A nanobody against a DUF2750 domain-containing protein from Bacillota

The target, a DUF2750 domain-containing protein: MNKKEFEAVLKVSAEIRYEYFIKKIVDYEEIWGLYDNGWVTTIDENKRVLIPLWPKKEFAEYCARNEWKETIAKSIDLYEFIEEWIPEMKKDKQSTSIFWNNKDSVYRTADNLINDIMLELENY

The starting nanobody: EVQLVESGGGLVQPGRSLTLSCAASGFPVSLLRTGWYRQAPGKQRELVAAIFFRRIDYADSVKGRFTISRDNAKNSIYLQMNSLRPEDTALYYCAAFDVGGEEWYWGQGTQVTVSS

Folding the sequences together gives this model.
């Protein structure tokens, strides 16, 4: 990805980054998280456990700083995510933080996320 | 509520072809992980082929010989089985998994026997 596209995507609103996320993970059939002896999770102000996810490696790496400086970006196959991660997240009541850019992200429950992924998959 | 009905099984000679059909009702196959499983006597049920949106998976033993397909308009899935071998002899099940509801649905099975 060129520098201009990278910088432009980081600057748009969290909701536009969410739409970009859905399109890219379905197009490339992969999702990115941060990993250090386990997948990174965080807790929001409502004490919800969130899994941070990104559409591309470069965006996850951009956020591998401060408390996440020792993490690496690691990919998840889209169909593995749908078939294995989503059910486990529902069981454990975990949600997602979509496309954190060091300022904000979009919160999505496992149910909301899978519905949006399935709708985008229908375009193909 | 989802119902799956298989057809197309039978007795065939080695090297011949068969097409299995699975008609689904109660839910669109376009939204399900659908596929074919088989169980030979004394063996565990095993995946033969599956289709979910653009992802298609095959068991190693059938790659290049079997082809799964889906017809959304007919709400059906198919298995084209070419170059059949005696070891393909099994009861073949149509199956569907609803990822959203986390439920499996199974057909009754259709017998395929490959024998000289």
């Amino acid at each position: 990805m060129n520098k201009k596209e990278f910088e432009a995507v980081l600057k748009v609103s969290a909701e536009i980054r969410y739409e970009y996320f859905i399109k890219k993970i379905v197009d490339y059939e992969e999702i990115w998280g941060l990993y250090d002896n386990g997948w990174v999770t965080t807790i929001d102000e409502n004490k919800r456990v969130l899994i941070p996810l990104w559409p591309k490696k470069e965006f996850a790496e951009y956020c591998a700083r401060n408390e996440w400086k020792e993490t690496i970006a690691k990919s998840i196959d889209l169909y593995e995510f749908i078939e294995e991660w989503i059910p486990e997240m529902k069981k454990d009541k975990q949600s997602t933080s979509i496309f954190w850019n060091n300022k904000d992200s979009v919160y999505r429950t496992a149910d909301n996320l899978i519905n949006d992924i399935m709708l985008e998959l229908e375009n193909y | 509520e989802v119902q799956l009905v298989e057809s197309g099984g039978g007795l065939v000679q080695p090297g011949r072809s068969l097409t299995l059909s699975c008609a689904a009702s109660g839910f669109p196959v376009s939204l399900l992980r659908t596929g074919w499983y088989r169980q030979a006597p004394g063996k565990q049920r095993e995946l033969v082929a599956a289709i979910f949106f653009r992802r298609i998976d095959y068991a190693d033993s059938v790659k290049g010989r079997f082809t799964i397909s889906r017809d959304n308009a007919k709400n059906s899935i198919y298995l084209q089985m070419n170059s059949l071998r005696p070891e393909d002899t099994a009861l073949y099940y149509c199956a569907a998994f609803d990822v959203g509801g986390e439920e499996w649905y199974w057909g009754q099975g259709t017998q395929v026997t490959v024998s000289s």

The site is mostly helical and mixes hydrophobic and acidic side chains. From CDR2, binder Phe52 and Phe53 cover target Tyr79, Ile82, Met118 and Leu121, while binder Arg54 and Arg55 meet the charges of target Glu29 and Asp77. CDR1 faces target Glu83 and Glu122, and CDR3 reaches target Ile82, Pro87 and Lys90. Numbering is sequential along each chain and follows no antibody scheme.

Nothing here is measured: structures and binding outcomes alike are computational predictions. Each trial makes one or more swaps in the best binder so far, called the reference, and is compared with it.

Trial 1. Given p.Val99Met in CDR3, the variant is expected to fall short of the reference in binding the target. Binder Val99 rests against target Ile82. Methionine is also hydrophobic, but longer and more flexible. The variant cannot be placed reliably on the target, so contacts do not explain the loss, and valine stays.

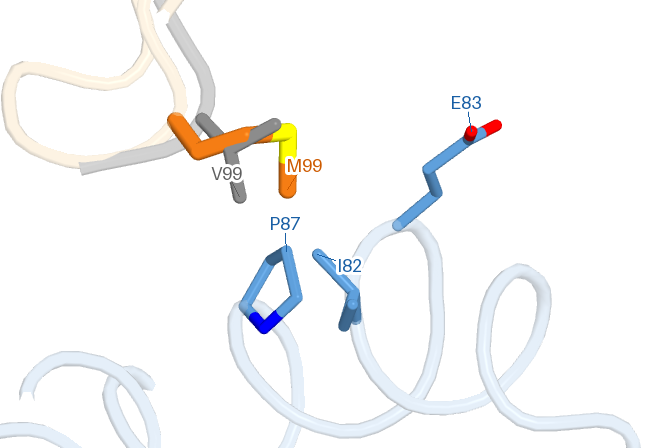
The p.Val99Met swap near target Ile82, Glu83 and Pro87, with the old side chain gray, the new one orange and target residues blue. The close-ups each come from a single predicted structure, whose polar contacts are dashed; the text follows the consensus of the predictions, so the two can differ.

Trial 2. With p.Arg54Ile in CDR2, the binder is predicted to hold the target far less tightly. The arginine forms a salt bridge with target Glu29, hydrogen-bonds to the backbone of target Val26, and lies against target Glu29 and Tyr124. The variant's pose is uncertain, but an isoleucine side chain can make neither polar link, a likely reason for the drop.

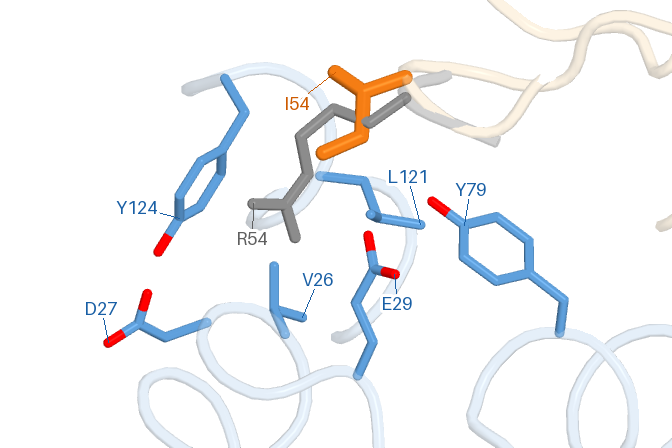
The p.Arg54Ile variant laid onto the reference pose, near target Val26, Glu29 and Tyr124.

Trial 3. The short prediction for p.Phe52Tyr in CDR2: likely much worse binding. Binder Phe52 nestles among target Tyr79, Ile82 and Met118. Tyrosine adds only a hydroxyl, which may be costly to fit or to strip of water in such hydrophobic surroundings. No dependable model of the variant is available to confirm this, and the reference is unchanged.

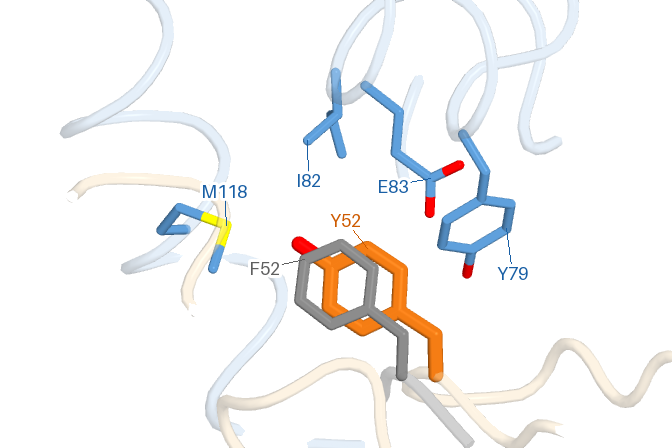
The p.Phe52Tyr swap among target Tyr79, Ile82, Glu83 and Met118.

Trial 4. Given p.Gly100Val in CDR3, the variant is expected to surpass the reference in binding. Glycine offers only a backbone hydrogen bond to target Lys90. Valine keeps that bond and leans on target Met118, which binder Val99 now touches too. The added hydrophobic contact plausibly accounts for the gain, and this variant becomes the reference.

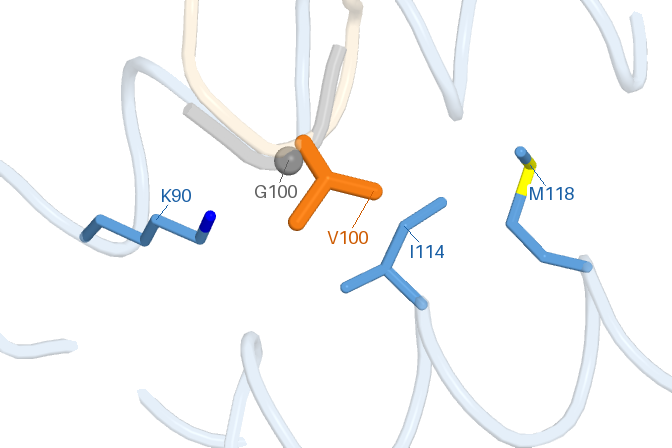
The p.Gly100Val swap beside target Lys90, Ile114 and Met118.

Trial 5. With p.Phe52Val and p.Phe53Asp in CDR2, the binder is predicted to bind far less tightly. In the reference, binder Phe52 covers target Tyr79, Ile82 and Met118, and binder Phe53 covers target Met118, Leu121 and Glu122. The variant has no trustworthy pose. Losing two rings and placing a carboxylate near target Glu122 could both hurt, but the swaps cannot be judged separately. Neither is kept.

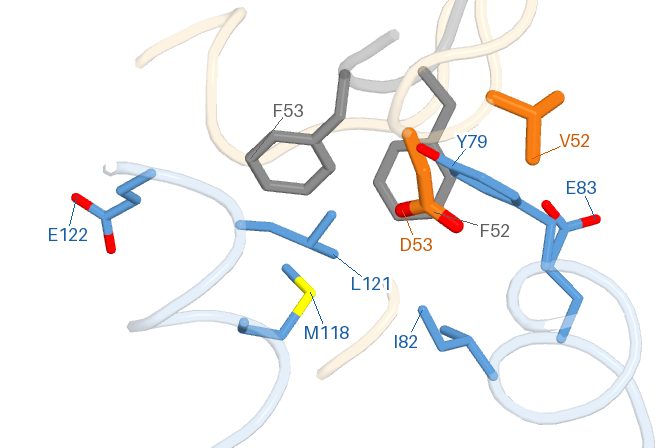
The variant with p.Phe52Val and p.Phe53Asp laid onto the reference pose, near target Tyr79, Ile82, Met118 and Glu122.

Trial 6. In brief, the prediction for p.Trp104Tyr in CDR3: likely no change in binding. Neither aromatic side chain makes lasting contact with the target, which fits the even result. The reference keeps its tryptophan.

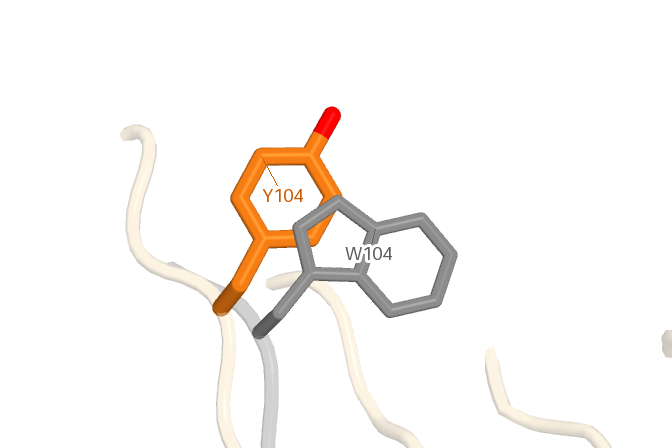
The p.Trp104Tyr swap, with no target residue close enough to be drawn.

Trial 7. Given p.Leu31Lys in CDR1, the variant is expected to bind better than the reference. Leucine merely rests against target Glu122, whereas lysine forms a salt bridge with it. Giving this acid a positive partner seems to outweigh a loss elsewhere, as binder Val100 no longer touches target Met118. The swap is carried forward.

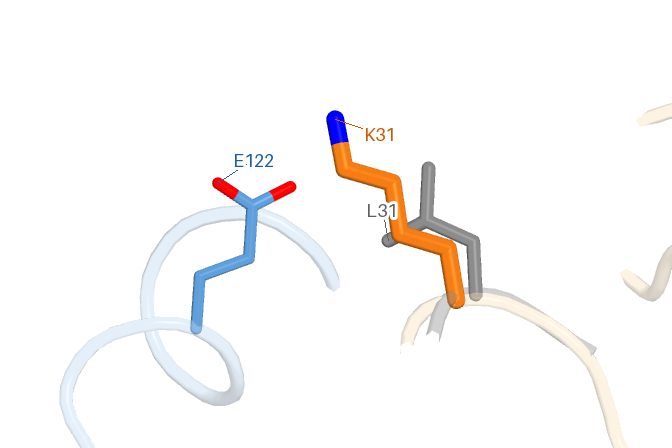
The p.Leu31Lys swap next to target Glu122.

Trial 8. With p.Val100Lys and p.Glu102Leu in CDR3, the binder is modelled as binding less tightly. Binder Lys100 keeps the backbone hydrogen bond to target Lys90, lies along target Ile114 and Met118, and hydrogen-bonds to target Asn115. Binder Leu102 still touches target Pro87, but lacks the salt bridge that the reference's glutamate makes with target Lys90. Removing a negative charge and adding a positive one near that lysine may cost more than the new contacts repay, though neither swap is tested alone. Both are dropped.

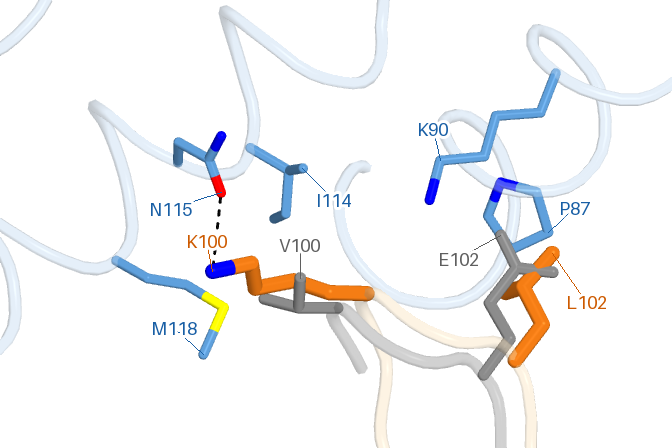
The p.Val100Lys and p.Glu102Leu swaps with target Pro87, Lys90, Ile114, Asn115 and Met118.

Trial 9. The short prediction for p.Arg55Val in CDR2: likely much weaker binding. In this reference, binder Arg55 pairs with the charge of target Asp77 and lies against target Tyr79. Valine is uncharged and probably too short to stand in for it, although where the variant sits remains unresolved. Arginine stays.

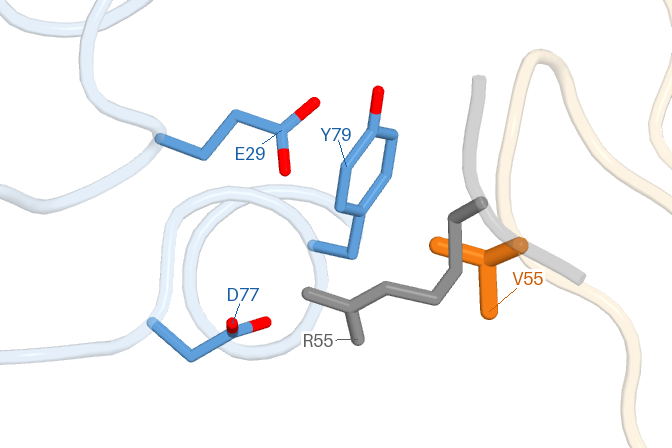
The p.Arg55Val swap near target Glu29, Asp77 and Tyr79.

Trial 10. Given p.Arg54Thr, the variant is expected to fall far short of the reference in binding. Threonine hydrogen-bonds to target Glu29 and Tyr79 and still touches target Tyr124. It gives up arginine's salt bridge with target Glu29 and its bond to the backbone of target Val26. A small polar group is apparently a poor substitute for charge and reach, and the swap is discarded.

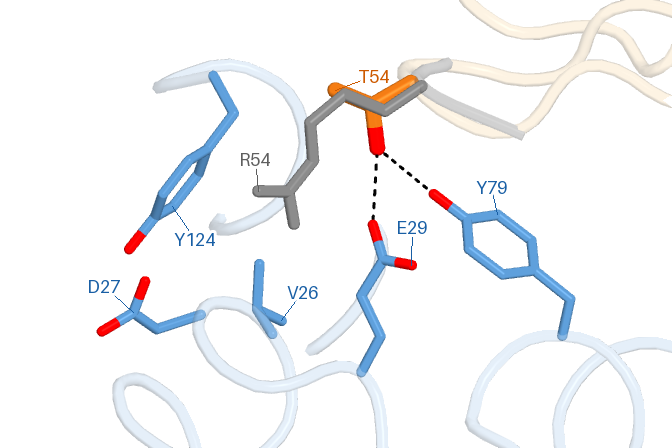
The p.Arg54Thr swap with target Val26, Glu29, Tyr79 and Tyr124.

Trial 11. With p.Phe52Arg and p.Arg54Tyr, the binder's computed grip on the target is far weaker. The first swap puts a charge where a ring meets target Tyr79, Ile82 and Met118, and the second removes the charge that pairs with target Glu29. Either could do harm, and no convincing pose emerges to show what replaces those contacts. The reference stands.

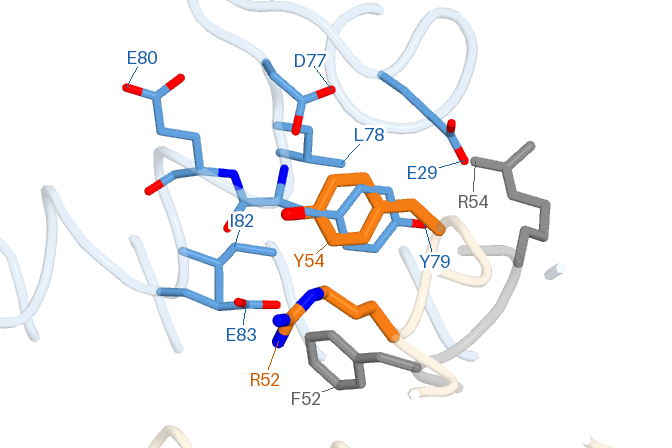
The variant with p.Phe52Arg and p.Arg54Tyr laid onto the reference pose, near target Glu29, Asp77, Tyr79 and Ile82.

Trial 12. In brief, the prediction for p.Arg33Lys in CDR1 with p.Phe97Tyr in CDR3: likely better binding. Like the arginine before it, binder Lys33 lies against target Glu83 and forms a salt bridge with it. Binder residue 97 has no stable target contact in either form. Elsewhere, binder Arg54 gains a backbone hydrogen bond to target Tyr79, perhaps through a small change in seating. Neither swap can be credited alone, and both enter the reference.

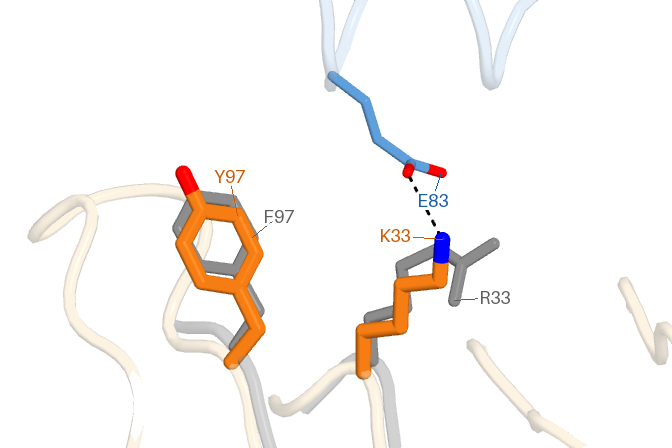
The p.Arg33Lys and p.Phe97Tyr swaps, shown with target Glu83.

Trial 13. Given p.Arg54Met and p.Val99Ala, the variant is expected to trail the reference in binding by a wide margin. Methionine retains only the contact with target Tyr124, losing arginine's links to target Val26, Glu29 and Tyr79. Alanine just grazes target Ile82, where valine meets both that residue and target Met118. Polar and hydrophobic contacts go together, so the loss cannot be apportioned. Neither swap is kept.

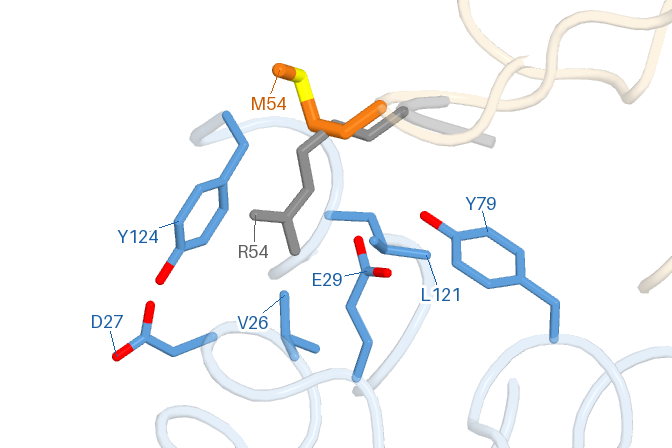
The p.Arg54Met swap near target Val26, Glu29, Tyr79 and Tyr124.

Trial 14. With p.Arg54Tyr alone, the binder is predicted to bind less tightly. Tyrosine preserves the backbone hydrogen bond to target Tyr79, settles against target Leu121 and Tyr124, and hydrogen-bonds to their backbones. Binder Phe53 also gains contact with target Tyr79, while binder Val99 leaves target Met118. The new contacts seem not to make up for arginine's links to target Glu29 and Val26, and arginine stays.

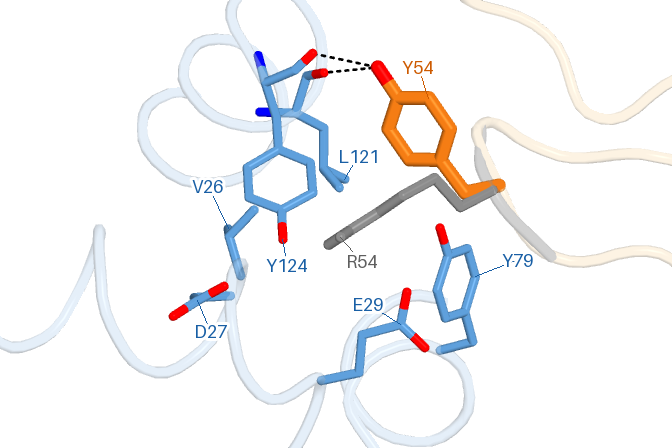
The p.Arg54Tyr swap with target Val26, Glu29, Tyr79, Leu121 and Tyr124.

Trial 15. The short prediction for p.Lys33Asn in CDR1: likely worse binding. The salt bridge to target Glu83 gives way to a hydrogen bond. Binder Arg55 now pairs with that acid, abandoning target Glu29 and Asp77, and binder Arg54 loses its backbone bond to target Tyr79. A positive charge at binder position 33 may therefore help keep the CDR2 arginines with their own partners. Lysine is retained.

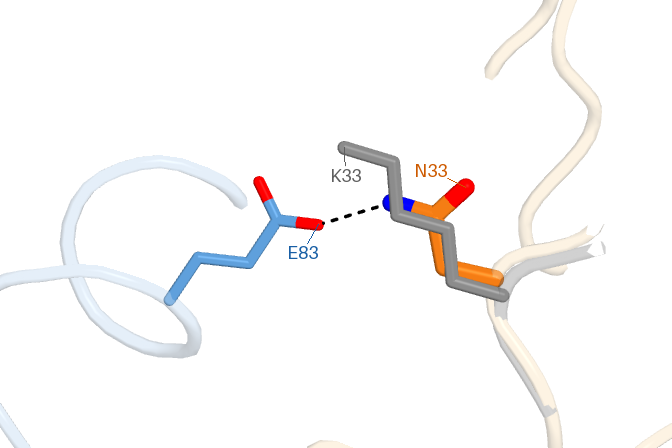
The p.Lys33Asn swap beside target Glu83.

Trial 16. Given p.Leu32Gly and p.Lys33Arg in CDR1, the variant is expected to bind less well than the reference. Arginine keeps the salt bridge with target Glu83 but not lysine's close packing, and binder Arg54 loses its backbone bond to target Tyr79. Binder residue 32 has no lasting target contact before or after, though glycine could loosen the loop. The two effects cannot be separated, and both swaps are dropped.

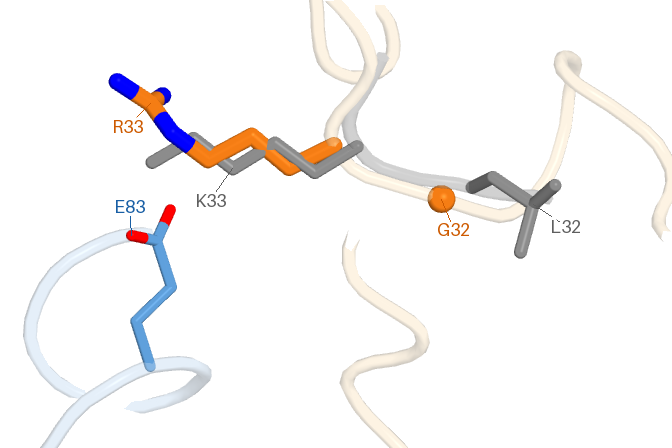
The p.Leu32Gly and p.Lys33Arg swaps, shown with target Glu83.

Trial 17. With p.Val99Phe in CDR3, the binder is predicted to bind about as tightly as the reference. The ring keeps contact with target Ile82 and exchanges target Met118 for Glu83. Binder Val100 loses its bond to target Lys90, and binder Glu102 its contact with target Pro87. The larger surface may offset these losses, and bulk alone seems unlikely to explain methionine's result in trial 1. Valine stays.

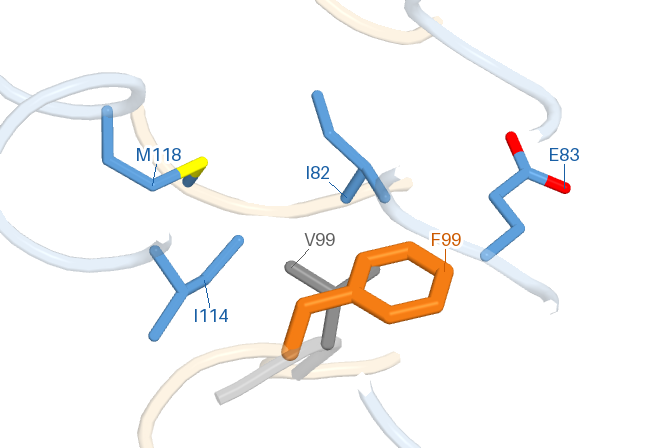
The p.Val99Phe swap among target Ile82, Glu83, Ile114 and Met118.

The best design overall comes from trial 12 and carries p.Leu31Lys, p.Arg33Lys, p.Phe97Tyr and p.Gly100Val. It is predicted to bind far better than the starting nanobody, and its interface is modelled with confidence.

Its sequence: EVQLVESGGGLVQPGRSLTLSCAASGFPVSKLKTGWYRQAPGKQRELVAAIFFRRIDYADSVKGRFTISRDNAKNSIYLQMNSLRPEDTALYYCAAYDVVGEEWYWGQGTQVTVSS

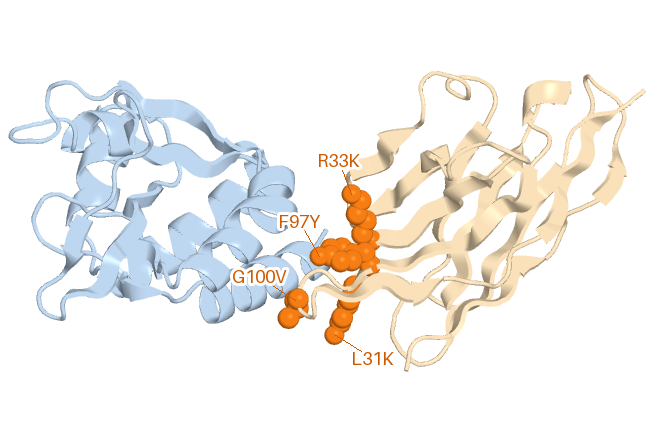
The whole final complex, with the target pale blue, the binder pale orange and the side chains that differ from the start as orange spheres.

Against this target, the predictions favor a hydrophobic centre bordered by positive charges. Binder Phe52 and Phe53 supply the centre, covering target Tyr79, Ile82, Met118 and Leu121. Even an added hydroxyl is strongly disfavored at position 52. The case for Phe53 rests on its contacts and one double swap.

At the border, the favored binder sets Lys31 against target Glu122, Lys33 against target Glu83, Arg54 against target Glu29, and Arg55 against target Asp77 and Glu29. Arginine outranks every replacement tried at 54 and 55. Lysine's edge over arginine at 33 is less certain, since that exchange always comes with a second swap.

In CDR3, the predictions favor valine or phenylalanine at 99 against target Ile82, valine over glycine at 100 and, more tentatively, glutamate at 102 beside target Lys90. Position 104 accepts tryptophan or tyrosine. The changes to avoid are methionine at 99, polar groups in the aromatic centre, and neutral replacements for the binder's basic residues, even ones that make new hydrogen bonds.